User: How can a helical minibinder cover a site that mixes greasy side chains with acidic ones and exposed loop backbone? The target is a ThiamineS protein from Eubacteriales, possibly one domain of it.

Target sequence: MQIKIKVTGLLTEYFPVGKGILPLHIEKPLTIKEILKLIPLSHELVMTVLVNGQRQDLSYIPPDEAEIVLISPLAGG

Starting binder: SAEAERELRREGLLEEFEETFRRMARAIQAGEDLEEILRDFKRRLRRAFAEIEPDPESERLRRKADDLIDFGENVVRRRRAERQ

Predicted starting complex, target first:
Amino acid sequence: MQIKIKVTGLLTEYFPVGKGILPLHIEKPLTIKEILKLIPLSHELVMTVLVNGQRQDLSYIPPDEAEIVLISPLAGG
Amino acid sequence: SAEAERELRREGLLEEFEETFRRMARAIQAGEDLEEILRDFKRRLRRAFAEIEPDPESERLRRKADDLIDFGENVVRRRRAERQ
């Protein structure tokens, strides 16, 4: 299945991949916490997770084709 | 102008908030405690907002500062729980 991880703002300084957008293929459904272990970004730097525009916690399992946005404090300003 | 001065003050506060986040991020990556950073930020915030007139833009800044404090306190809380 395919997901897209996106970061904005100050998190881009800590995201190792390009412009803060990471398409990711996973073999099976995973929780947000499990997905974040696949990338070199500490989940402790993330204040809020949006999945397809909806706030979710780390135990949520995103659907196929989900857009996952990782938000730090101070985002949007 | 007075409007320009208010904008400069707001920009200066946002820069201070961003630097505080960067300090927290460095401490998080190093496995270091955030309590001193939080205490310092809360003190500076109280001092900075004592001089600011309440208006919608200053209230947005307060919310951003509160979000940053909550973020840091949540990290401290989670780490204490993991040590238990």

Advisor: It has to bury the nonpolar surface while leaving polar groups with partners or access to water. The binder starts with helices 1 and 3 against the site. All structures and binding effects here are predictions, and experiments might show something different.

User: What does E18->W/R22->F do to the starting binder?

Advisor: This design is predicted to bind far worse. Originally, binder E18 rests against target L10 and L74, and R22 forms a salt bridge with target E13. No reliable placement emerges for the variant, so lost charge pairing and added bulk are only possible causes.

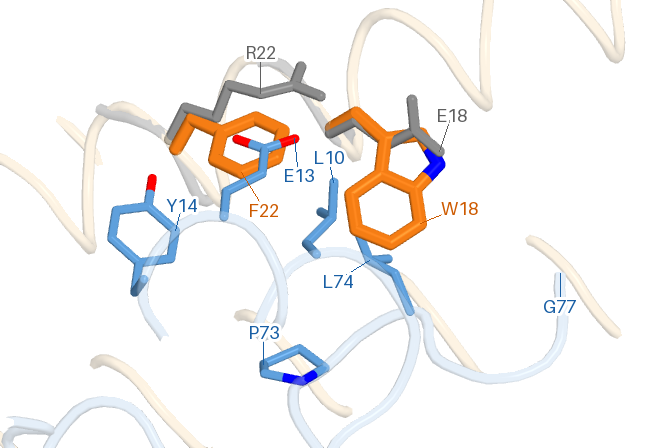
E18->W/R22->F overlaid on the earlier pose near target L10, E13 and L74, with old side chains gray, new ones orange and target residues blue. Each close-up shows one of several predicted models, with close polar atoms joined by dashes; the text goes by what most predictions agree on, which may be fewer bonds.

User: And F21->I/R22->I?

Advisor: Predicted binding is again far worse, with no dependable pose. The edits remove the ring that lies on target L10 and P73, along with the charge that pairs with target E13. Either loss could matter.

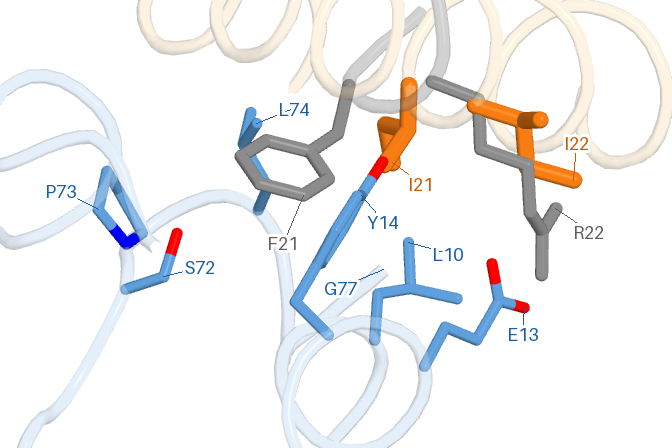
F21->I/R22->I near target L10, E13 and P73.

User: What about V76->I?

Advisor: It is predicted to bind about the same. Neither side chain at this helix 3 position keeps hold of the target, although binder Q29 gains contact with target L45. The start remains the incumbent, the best design so far and the base for new edits.

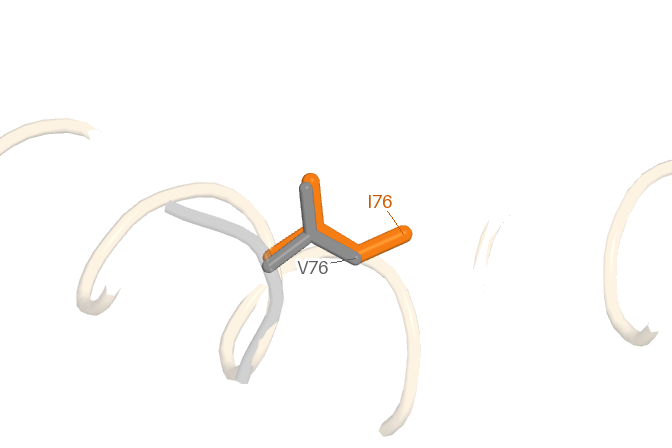
V76->I, with no target residue near enough to draw.

User: How does F21->V fare?

Advisor: The design is predicted to bind worse. Valine meets target L74 instead of L10 and P73, and the binder shifts. Its Q29 reaches target P40, L41 and S42, but its F17, E18 and A25 let go of target L74, L10 and Y14, respectively. A large ring at 21 probably helps seat helix 1.

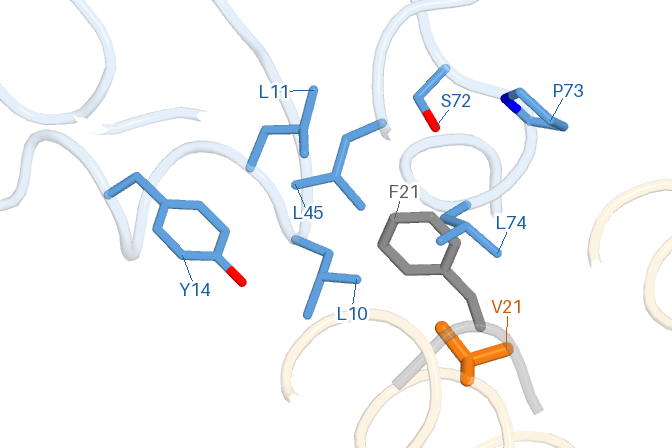
F21->V among target L10, P73 and L74.

User: What happens with D67->L/L68->V?

Advisor: Worse binding is predicted. Binder position 67 goes from grazing target M47 to grazing P73, while 68 moves from target P73 to L74. Binder F71 also loses target M47. New contacts from binder Q29 and V75 apparently fail to compensate.

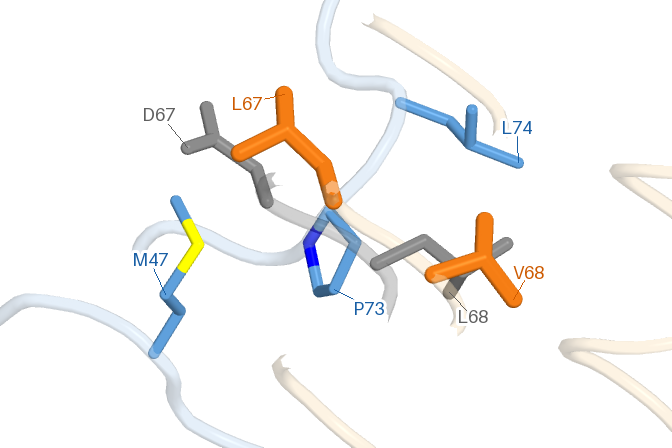
D67->L/L68->V beside target M47, P73 and L74.

User: And E18->R/L68->F?

Advisor: This pair is also predicted to bind worse. Arginine keeps target L10 but loses L74, while phenylalanine covers L74 as well as P73. Binder F21 and A25 both gain target L45, so the contacts do not readily explain the decline.

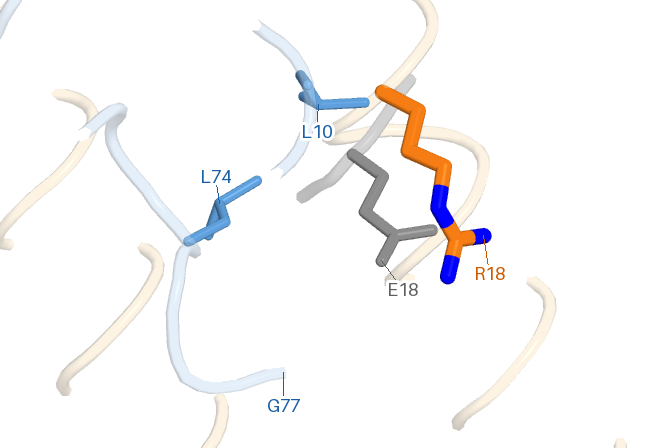
E18->R near target L10, L74 and G77.

User: What comes of E18->K/D67->E?

Advisor: It is predicted to bind better and becomes the incumbent. Binder K18 retains target L10 and releases L74. Where D67 only brushes target M47, E67 lies against it and hydrogen-bonds to the backbone of target L74. Binder Q29 also picks up target L45. Glutamate's extra methylene plausibly brings its carboxylate within reach of the backbone, though neither edit can be credited alone.

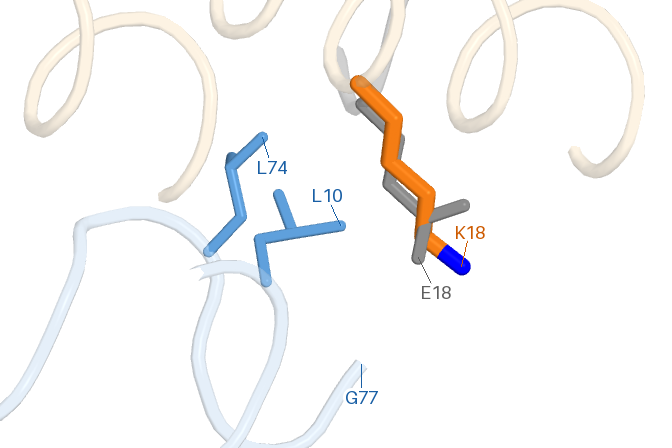
E18->K near target L10, L74 and G77.

User: With K18 and E67 in place, what does L14->F do?

Advisor: Predicted binding is essentially unchanged, so L14 stays. The leucine hardly reaches target G77, whereas the ring lies against both L74 and G77. Extra contact with this probably flexible tail seems to be worth little.

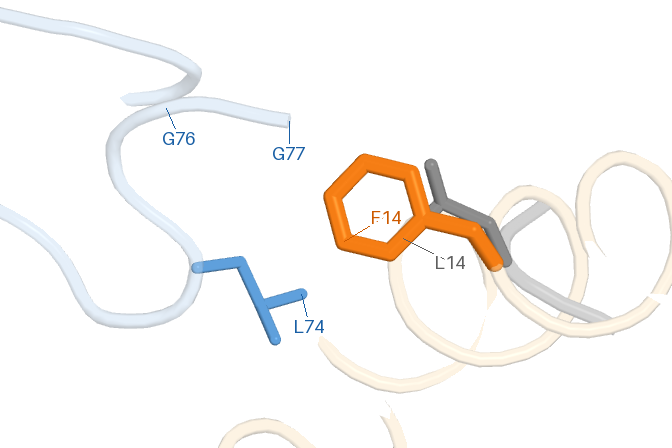
L14->F beside target L74, G76 and G77.

User: How about K18->E/K64->F?

Advisor: That design is predicted to bind worse than the incumbent. Binder position 18 touches target L10 either way. K64 skims the target's tail from L74 to G77, and phenylalanine settles more closely on L74, G76 and G77. Losing positive charge near an acidic site may hurt, but the contacts leave the cause open.

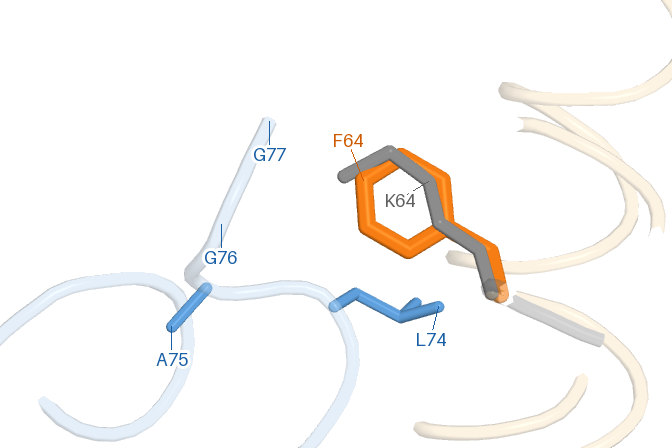
K64->F along target L74, A75, G76 and G77.

User: What is the effect of R79->H?

Advisor: It is predicted to bind about as well, and R79 is retained. Histidine replaces the salt bridge to target E44 with a hydrogen bond and close packing, while binder Q29 loses target L45. One polar partner for E44 appears able to stand in for another.

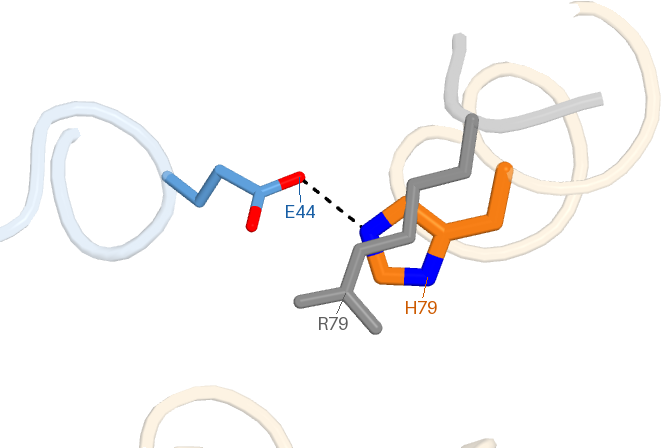
R79->H next to target E44.

User: And A25->L?

Advisor: The prediction is far worse binding. Binder A25 sits against target Y14. Leucine keeps that contact and adds target L45, and binder F21 gains target S72. Those gains do not explain the drop, but the space may be too tight to take leucine comfortably.

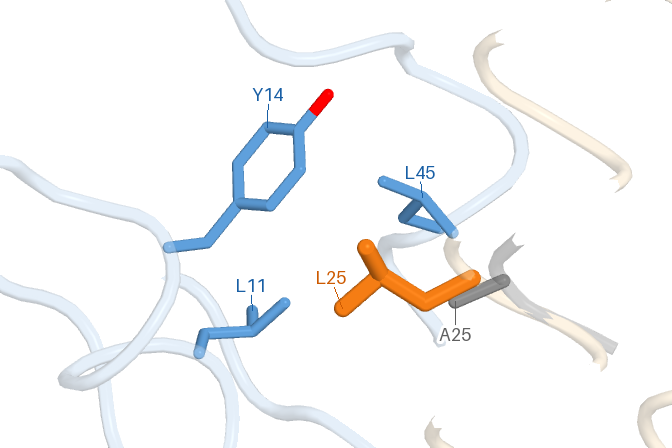
A25->L among target L11, Y14 and L45.

User: What about F17->I/F71->I?

Advisor: It is predicted to bind far worse, and its placement is uncertain. In the incumbent, F17 covers target L74, and F71 spans target E44, L45, M47 and P73. Smaller, branched isoleucines probably cannot replace those broad faces, though each edit's share is unknown.

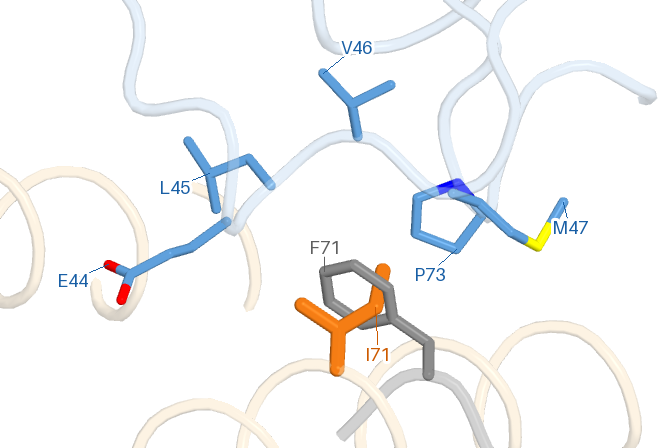
F71->I facing target E44, L45, M47 and P73.

User: How does F21->Y fare?

Advisor: This design is predicted to bind better, making it the new incumbent. The ring still lies on target L10 and P73, and the residue now hydrogen-bonds to the backbone of target L45. The added hydroxyl likely satisfies a backbone group without sacrificing packing, outweighing binder Q29's lost contact with L45.

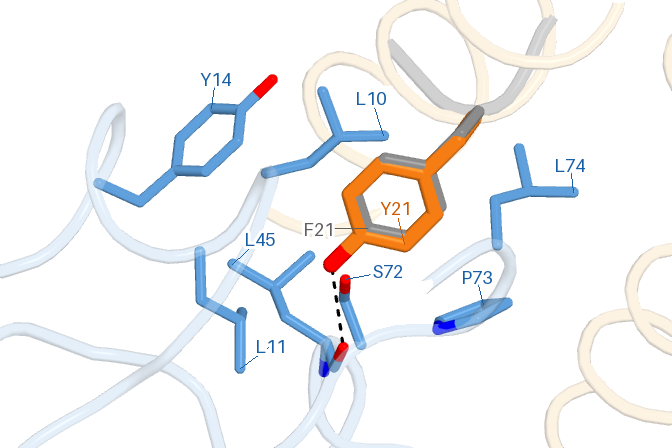
F21->Y among target L10, L45 and P73.

User: Building on Y21, what does R47->E do?

Advisor: Predicted binding holds level, and the edit is not kept. Binder position 47 is on helix 2 and has no lasting target contact with either charge, which probably explains the indifference.

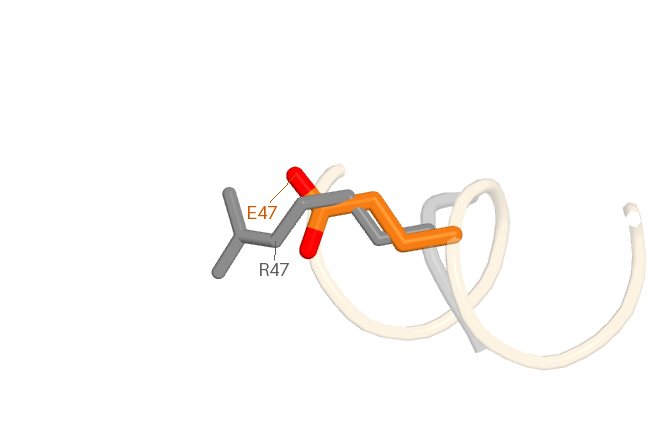
R47->E, with no target residue close enough to show.

User: And Y21->F/R78->K?

Advisor: The pair is predicted to bind worse. Binder F21 keeps target L10 and P73 but loses the hydrogen bond to the L45 backbone. Neither residue at binder position 78 steadily engages the target. Together with the earlier single edit at 21, this points to the missing hydroxyl.

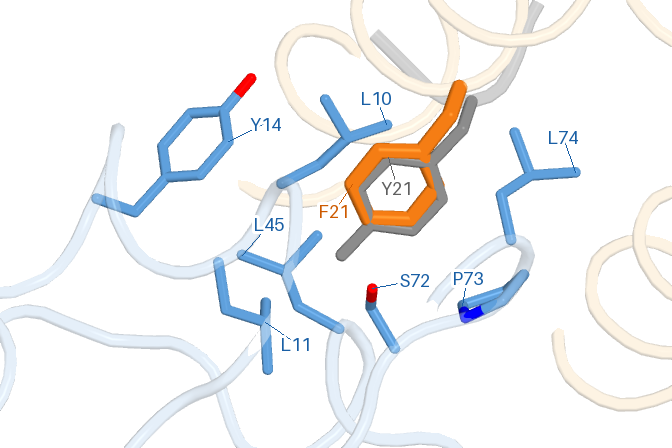
Y21->F among target L10, L45 and P73.

User: What happens with R22->W/V75->K?

Advisor: Far worse binding is predicted. Tryptophan spreads over target L10, E13 and Y14 but gives up the E13 salt bridge, and binder A25 loses target Y14. Where V75 scarcely meets target E44, lysine lies against it and hydrogen-bonds to its backbone. Losing the salt bridge is a plausible cause, but the edits are not separated.

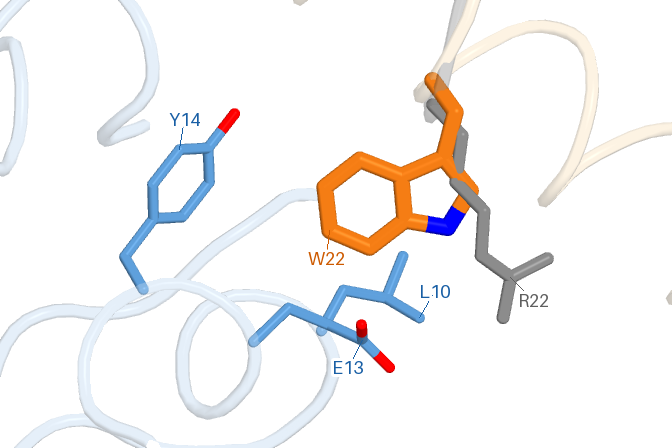
R22->W beside target L10, E13 and Y14.

User: Which design comes out best overall?

Advisor: The incumbent carrying E18->K/F21->Y/D67->E is predicted to bind far better than the start, with a confidently modelled interface.

Final binder: SAEAERELRREGLLEEFKETYRRMARAIQAGEDLEEILRDFKRRLRRAFAEIEPDPESERLRRKADELIDFGENVVRRRRAERQ

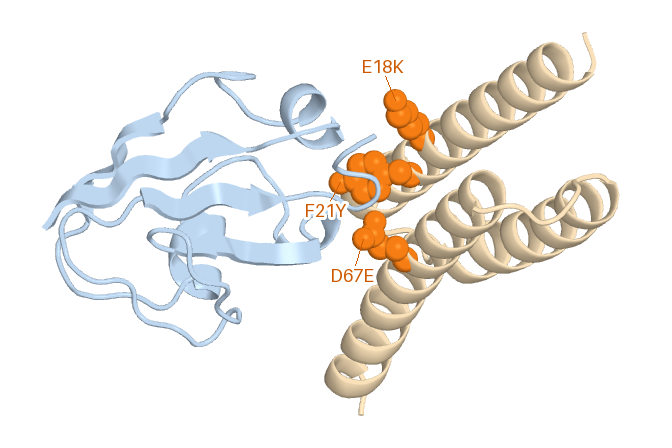
The final complex, with the target pale blue, the binder pale orange and the side chains from E18->K/F21->Y/D67->E as orange spheres.

User: So what does this target want from a binder?

Advisor: The predictions favor a nonpolar core with well-placed polar partners. Binder F17, I28, L68 and F71 cover the surface around target L45, M47, P73 and L74. Tyrosine at 21 has the clearest support, combining packing on target L10 and P73 with a hydrogen bond to the L45 backbone. Alanine suits position 25, against target Y14.

Around that core, binder K18 and E67 are favored as a pair, and K64 hydrogen-bonds to the backbone of target G77 in the final design. Binder R22 pairs with target E13, while either arginine or histidine at 79 serves target E44.

The predictions argue against shrinking the ring at 21 or putting leucine's bulk at 25. Replacing R22, L68, or F17 and F71 also looks risky, although that evidence comes only from paired edits. Avoid adding hydrophobic bulk merely to gain contact, since the favored designs preserve the core while adding hydrogen bonds to the target's backbone.